Student: How does an antibody grip a site where small nonpolar patches and exposed backbone lie among charged side chains? The target is a HIT domain-containing protein from Spongiibacter.

Target: MSDCIFCQIVAGQLPCHEVYRDDQLLCFMDIAPASNGHCLIIPHEHHDDIFTMSDTLLAAVNQFAGRLAPILKAHCQADGIGVHQLNGAAAGQTVFHYHMHLIPAYPGQSIQIHGRAQGDPQQLADNATALREALATGN

Starting Fv: VH: QVQLVQSGAEVKKPGASVKVSCKASGYSFKGYIMHWVRQAPGQGLEWMGRIIPFNGEAKYAPRLQDRVTMTRDTSTSTVYMELSSLRSEDTAVYYCARDSFSYDWYWGQGTTVTVSS VL: DVVMTQSPLSLPVTLGQPASISCKSSQSLLNILGYNALNWFQQRPGQSPRRLIYEASYRDSGVPDRFSGSGSGTDFTLKISRVEAEDVGVYYCMQRVTTPWTFGQGTRLEIK

Backbone model:
Amino acid sequence: MSDCIFCQIVAGQLPCHEVYRDDQLLCFMDIAPASNGHCLIIPHEHHDDIFTMSDTLLAAVNQFAGRLAPILKAHCQADGIGVHQLNGAAAGQTVFHYHMHLIPAYPGQSIQIHGRAQGDPQQLADNATALREALATGN
Amino acid sequence: QVQLVQSGAEVKKPGASVKVSCKASGYSFKGYIMHWVRQAPGQGLEWMGRIIPFNGEAKYAPRLQDRVTMTRDTSTSTVYMELSSLRSEDTAVYYCARDSFSYDWYWGQGTTVTVSS
Amino acid sequence: DVVMTQSPLSLPVTLGQPASISCKSSQSLLNILGYNALNWFQQRPGQSPRRLIYEASYRDSGVPDRFSGSGSGTDFTLKISRVEAEDVGVYYCMQRVTTPWTFGQGTRLEIK
């Protein structure tokens, strides 16, 4: 539990480029994005994966994803938004705290869940700020 | 608008306890951690600890951990800091502060606690 | 505990001139994600503190661009390119790499 990177982010021990936060959820920029604007949505409550998530918490994640996706698409001038999650090591999960990826997509570019290059910290911060502001004004 | 409104000033004798409240509004109370920071007269800031409102978990500065307790009430969106066995050096302004790494921090107005005989 | 040492402790500055405040930590503030866990706060006379800079170099919203932070590891700097009257107050650095989170002693900025 205390070794979970996402739990440490929730507890303020590790930083993130925060996009949105409410009573149940935290959304932040992936530090090694698969494409510019790659976001993660996590619950504050630790669940290794989908198999222990409540129906209510799963609904909250999906409802927020639906709210964020059009804003993210517009911000990144993307042609689509890939929504991904991996549940269990056999499926390719590497951080065992439930999370949903939102990844901007463009024609001719494949989506790779495990981005390799670290993002530019300034661009991550700028993206987070713009998305935060758009969420606040967009209802 | 984010607001943190703290309880009023307190005058206490050495050996007593004080409980300061911090009522939050204008944001998702459970989503953000809350710090307590104090400032003795004419001196700098001292971190006392923090509480995670969604589960009530608290972590305290080791110097204070035997005397401080932090709690929260999610139904009233209020955090509390209780400091026991008060000493004259505990005279300070006590602040609650809402933490965010990349959002603004918001601070309460401060609560003056005076410990004197 | 991580010790945060600020210099100078008192900083008289002519209005319109630059100001620079140093903050040094007793250990590296670089966390496992590669960020420097260093915040800067401003406390104007009679007011609660306000965060200016997070992660060494990112300005909070509403913070004027005359404020900038820099540094890495153990050595950090807050700069004000042109001091204005409203900048009077005490400035604190704070580390967030390990608990207890600790502040520097404060630097009092005054207009001379």

Tutor: It has to balance greasy packing with partners for the polar groups it buries. Every structure and outcome here is a prediction, with no measurement behind it. Numbering is sequential along each chain, and binder residues are marked VH or VL.

Student: Is proline in place of VH Ile33, in CDR-H1, expected to increase affinity?

Tutor: Yes, an increase is expected, and this becomes the working design. Proline rests against target Ala11 as isoleucine does, while VH Tyr32 gains a hydrogen bond to target Glu18. The rigid ring may help position its neighbour.

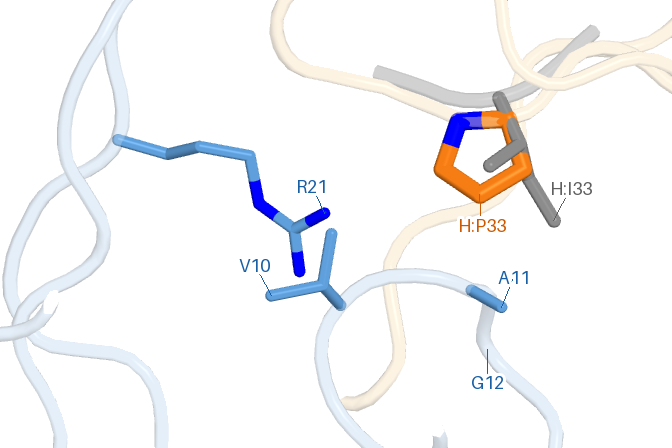
Proline in place of VH Ile33 near target Ala11, with the old side chain gray, the new orange and the target blue. Throughout, dashed lines are the polar contacts of just the one model drawn; the text counts only contacts that most of the models share.

Student: How would you categorise tyrosine in place of VH Ser102, in CDR-H3?

Tutor: Affinity-neutral, by prediction, so serine stays. Its hydrogen bonds to target Arg132 and the Glu18 backbone give way to ring packing on target Cys16 and His17, apparently an even trade.

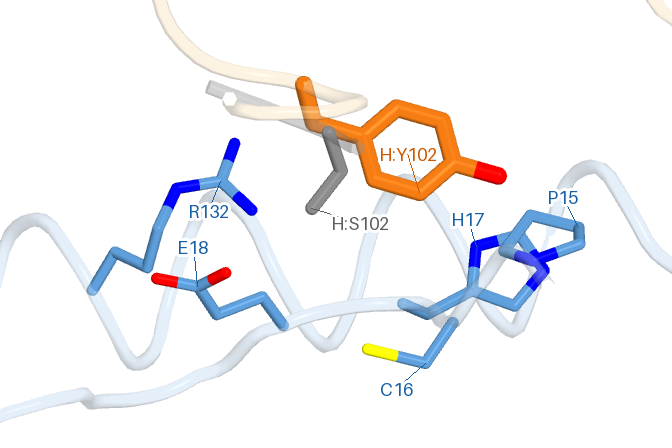
Tyrosine in place of VH Ser102, with target Cys16, His17, Glu18 and Arg132.

Student: I'm thinking about aspartate in place of VH Ser102 and leucine in place of VH Tyr103. Worth it?

Tutor: Not for binding; no change is expected, and neither is kept. Aspartate preserves the backbone bond to target Glu18 and forms a salt bridge with target Arg132. Leucine still touches that arginine but loses tyrosine's contact with the glutamate.

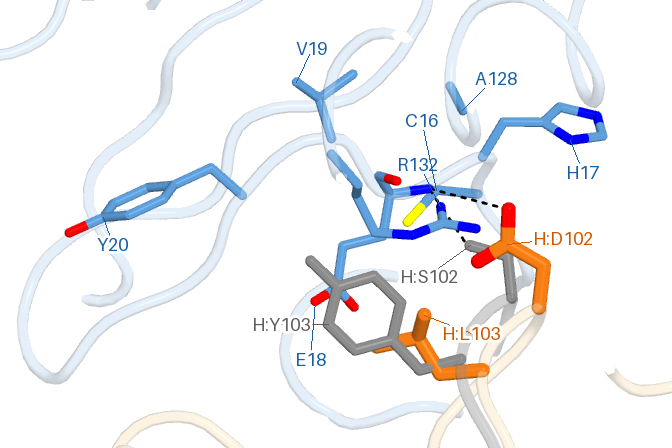
Aspartate and leucine in place of VH Ser102 and Tyr103, with target Glu18 and Arg132.

Student: Is isoleucine in place of VL Asn31, with asparagine in place of VL Tyr58, an upgrade?

Tutor: No, a large predicted downgrade. In CDR-L1, isoleucine keeps the contact with target Pro15. In CDR-L2, asparagine loses the ring's packing on target Pro121 and Ala125. Either mutation could be responsible.

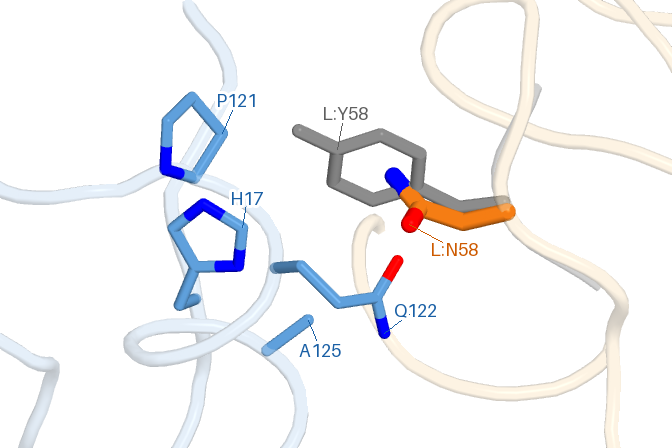
Asparagine in place of VL Tyr58, with target Pro121 and Ala125.

Student: Should tryptophan in place of VL Ile32 and valine in place of VL Tyr58 raise affinity?

Tutor: No change is expected, so the working design stands. Tryptophan meets target Ile5 instead of Leu14, and valine only grazes target Pro121 and Ala125. The tyrosine seems dispensable, at least in this pairing.

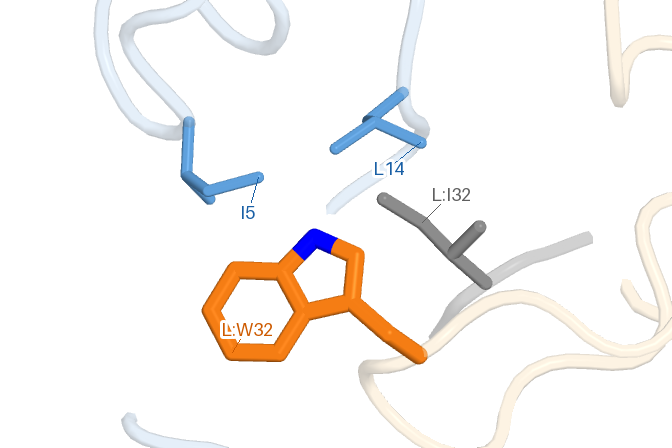
Tryptophan in place of VL Ile32, with target Ile5 and Leu14.

Student: Categorise arginine in place of both VH Ser28 and VL Tyr35.

Tutor: Strongly affinity-reducing in the prediction. Beforehand, serine lies against target Asp22 and Asp23, while tyrosine covers target Pro15 and Ile31 and hydrogen-bonds to His17. The variant has no reliable pose, so a charge disturbing that largely nonpolar patch is only a guess.

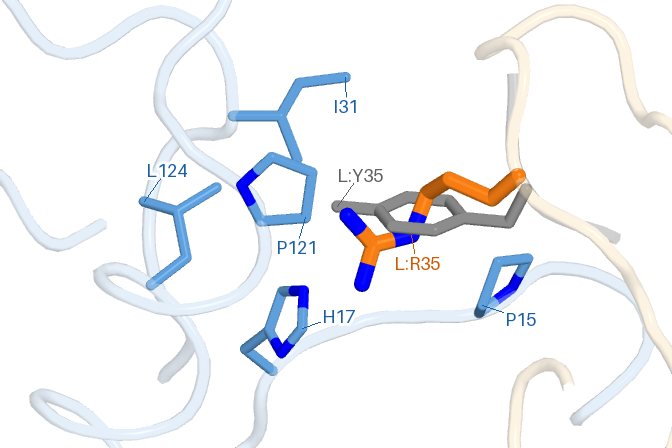
Arginine in place of VL Tyr35, overlaid on the earlier pose, with target Pro15, His17 and Ile31.

Student: Is isoleucine worth trying in place of both VH Arg50, in CDR-H2, and VL Trp101, in CDR-L3?

Tutor: Probably not; binding is predicted to fall sharply, with the pose uncertain. The arginine only brushes target Ala11, and the tryptophan target Gly12 and Gln13, so contacts don't explain it. They may support the binder's loops.

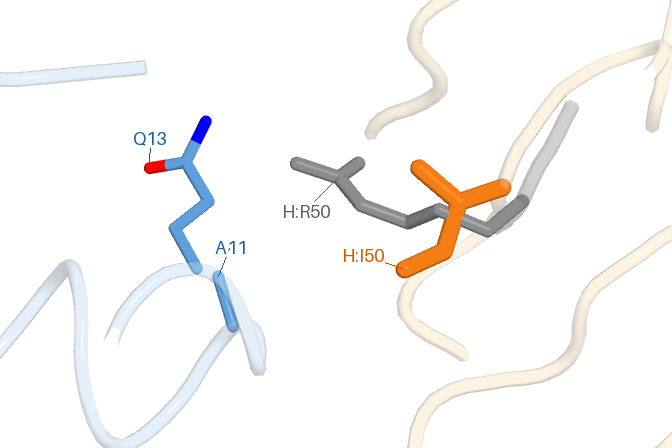
Isoleucine in place of VH Arg50, with target Ala11 and Gln13.

Student: Is glycine in place of VH Ser28, plus arginine in place of VH Ser100, an upgrade?

Tutor: No, a steep predicted downgrade, without a trustworthy pose. Glycine removes the side chain that meets target Asp22 and Asp23. Arginine replaces a small hydrogen-bond partner of target Glu18, and may be too bulky despite its complementary charge.

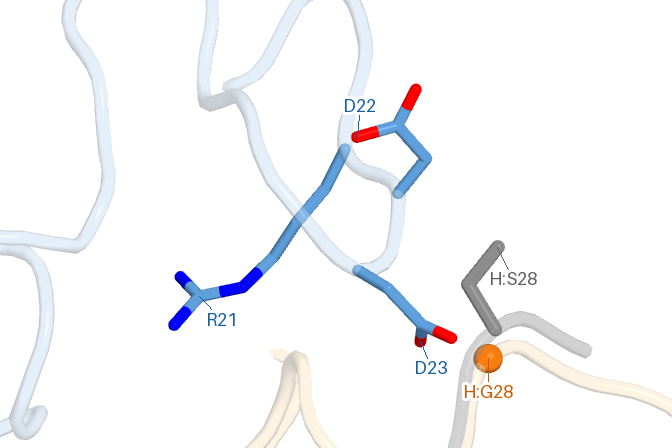
Glycine in place of VH Ser28, with target Asp22 and Asp23.

Student: Is proline in place of VH Gly31 expected to increase affinity?

Tutor: No; a large decrease is expected, and no dependable pose emerges. Glycine's backbone hydrogen-bonds to target Arg21, and proline may forbid the CDR-H1 shape that this requires.

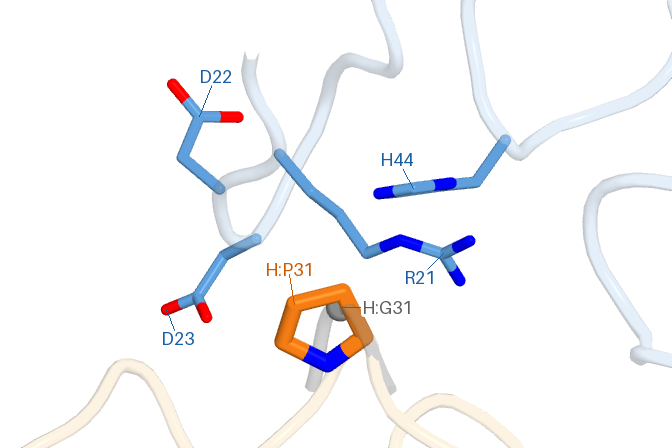
Proline in place of VH Gly31, with target Arg21.

Student: Categorise threonine in place of VH Phe101 with methionine in place of VH Ser102.

Tutor: Affinity-enhancing, as modelled, and both join the working design. Threonine touches target Gly12 and Pro15, where phenylalanine meets Pro15 and Cys16. Methionine exchanges serine's hydrogen bonds for packing along target Pro15, Cys16 and His17. Its flexible chain may suit that loop, though this step cannot separate the two mutations.

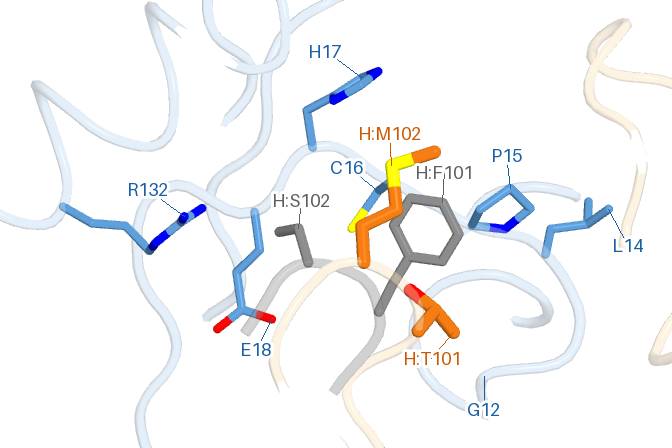
Threonine and methionine in place of VH Phe101 and Ser102, with target Gly12, Pro15, Cys16 and His17.

Student: What about aspartate in place of VH Met102 and asparagine in place of VL Arg96? Worth it?

Tutor: Probably not; predicted binding drops heavily. Aspartate gives up methionine's packing and scarcely reaches target Arg132. In CDR-L3, the shorter asparagine loses arginine's hydrogen bond to the target Gly12 backbone.

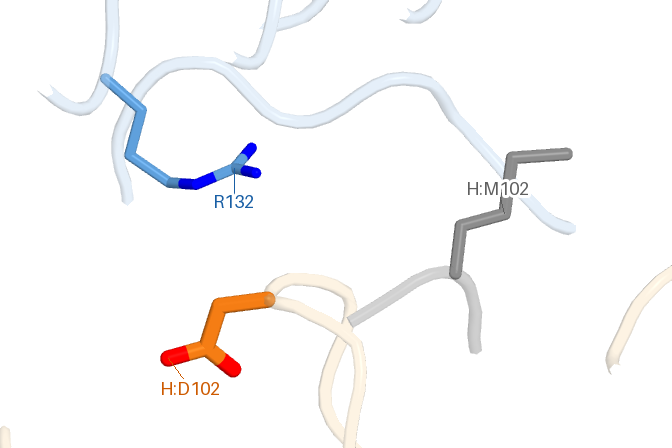
Aspartate in place of VH Met102, with the old binder overlaid on the new pose, near target Arg132.

Student: Is leucine in place of VH Ile52, with isoleucine in place of VH Tyr103, an upgrade?

Tutor: Yes, a predicted upgrade, and both carry forward. Leucine maintains CDR-H2's contact with target Ala11. Isoleucine lies against target Glu18 and Arg132, whereas tyrosine by now touches only the arginine. VL Trp101 also settles onto target Gly12, suggesting a closer overall fit.

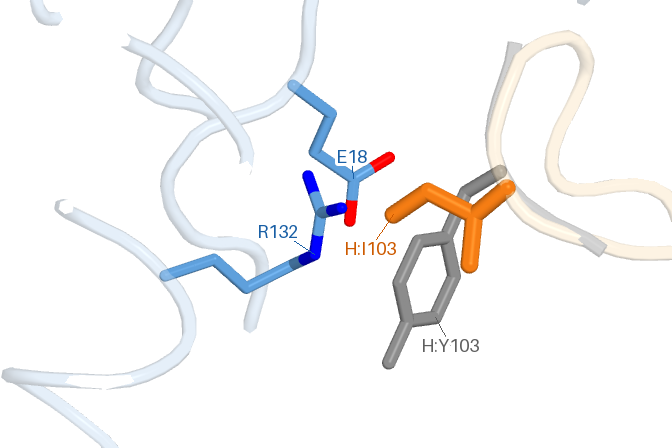
Isoleucine in place of VH Tyr103, with target Glu18 and Arg132.

Student: Should aspartate in place of VH Tyr32 and leucine in place of VL Tyr35 increase affinity?

Tutor: No; a large decrease is expected. Aspartate forms a salt bridge with target Arg21, but replaces a hydrogen bond to target Glu18 with a nearby like charge. Leucine still covers target Pro15 but cannot hydrogen-bond to His17. Both plausibly hurt.

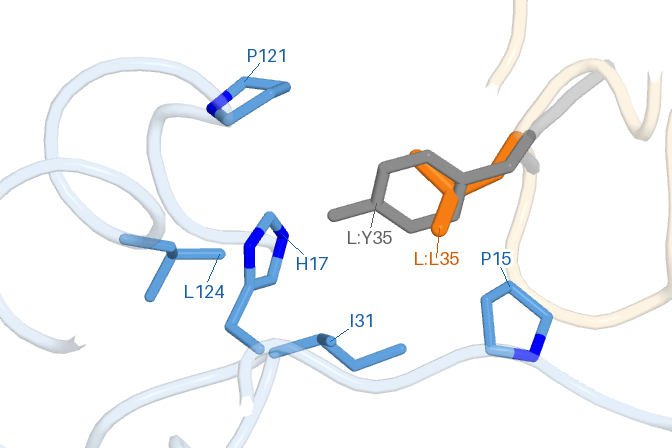
Leucine in place of VL Tyr35, with target Pro15 and His17.

Student: Categorise arginine in place of VH Leu52 with threonine in place of VH Met102.

Tutor: This step is predicted to be strongly affinity-reducing. Arginine still meets target Ala11, but VH Phe54 leaves target Val10. Threonine swaps methionine's packing for hydrogen bonds to the target Cys16 and Glu18 backbone, which apparently cannot make up the losses.

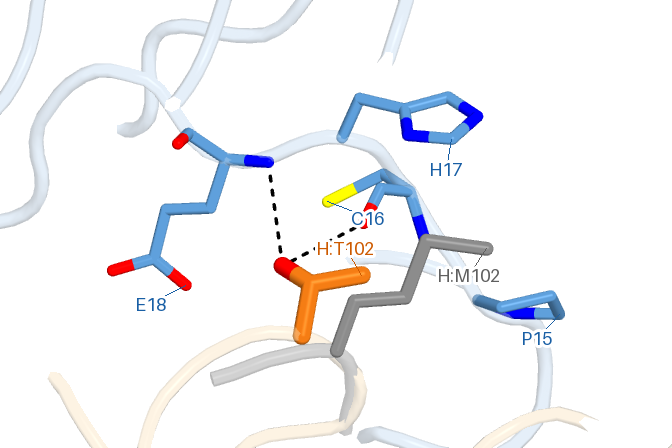
Threonine in place of VH Met102, with target Cys16 and Glu18.

Student: Are glutamine in place of VH Phe29 and glutamate in place of VH Gly31 worthwhile?

Tutor: Probably not; binding is predicted to fall. Glutamine loses a faint contact with target Asp23. Glutamate keeps the backbone bond to target Arg21 and adds packing, but VH Lys30 loses its bond to target Asp23, and VH Ser28 leaves target Asp22. The loop may shift.

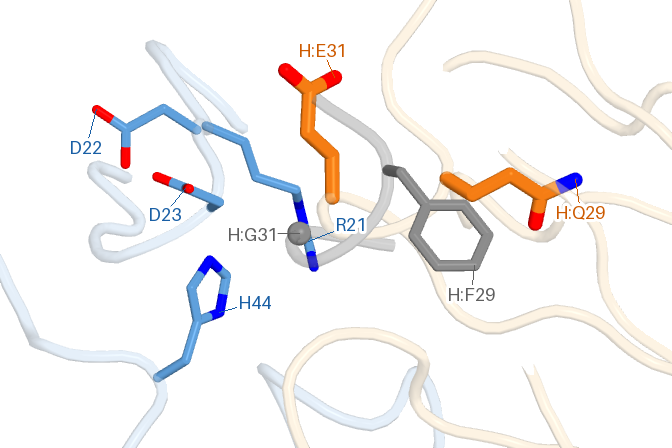
Glutamine and glutamate in place of VH Phe29 and Gly31, with target Arg21, Asp22 and Asp23.

Student: Is histidine in place of VL Tyr35, with serine in place of VL Thr99, an upgrade?

Tutor: No, a predicted downgrade. Histidine stays on target Pro15 without tyrosine's bond to His17, and serine loses a light touch on target Gln13. A new bond from VH Thr101 to the target Cys16 backbone seems not to compensate.

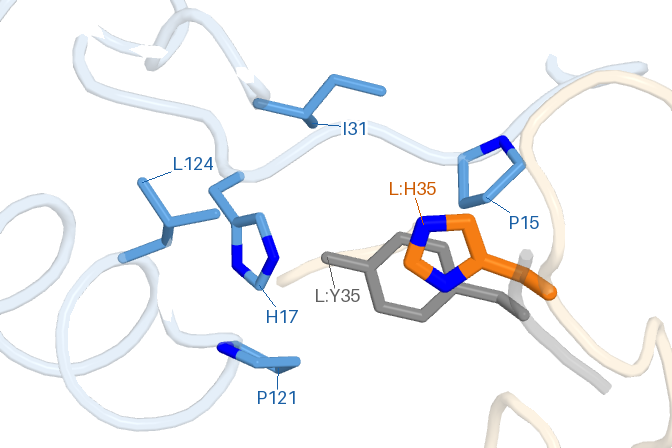
Histidine in place of VL Tyr35, with target Pro15 and His17.

Student: Which design comes out best?

Tutor: The one with VH Pro33, Leu52, Thr101, Met102 and Ile103. It is predicted to bind far better than the start, with a confidently modelled interface.

Its sequence: VH: QVQLVQSGAEVKKPGASVKVSCKASGYSFKGYPMHWVRQAPGQGLEWMGRILPFNGEAKYAPRLQDRVTMTRDTSTSTVYMELSSLRSEDTAVYYCARDSTMIDWYWGQGTTVTVSS VL: DVVMTQSPLSLPVTLGQPASISCKSSQSLLNILGYNALNWFQQRPGQSPRRLIYEASYRDSGVPDRFSGSGSGTDFTLKISRVEAEDVGVYYCMQRVTTPWTFGQGTRLEIK

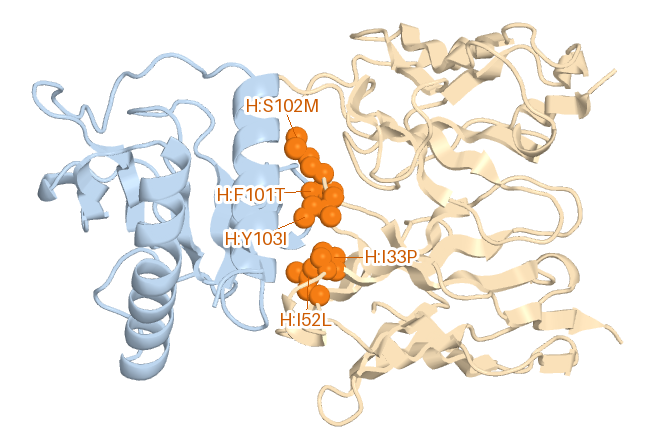
The final complex, with the target pale blue, the binder pale orange and the mutated side chains as orange spheres.

Student: So what does this target want?

Tutor: The predictions favor nonpolar packing: VH Pro33 and Leu52 on target Ala11, VH Met102 along target Pro15 to His17 with compact VH Thr101 beside it, and VH Ile103 against target Glu18 and Arg132. They also favor keeping hydrogen bonds from VH Gly31 to target Arg21, VH Tyr32 to target Glu18, VL Tyr35 to target His17, and VL Arg96 to target Gly12.

They disfavor proline at VH 31. Less certainly, because those mutations come in pairs, they argue against an acid at VH 32, arginine at VH 52 or 100, replacing VL Tyr35, and trimming VH Arg50 and VL Trp101 together.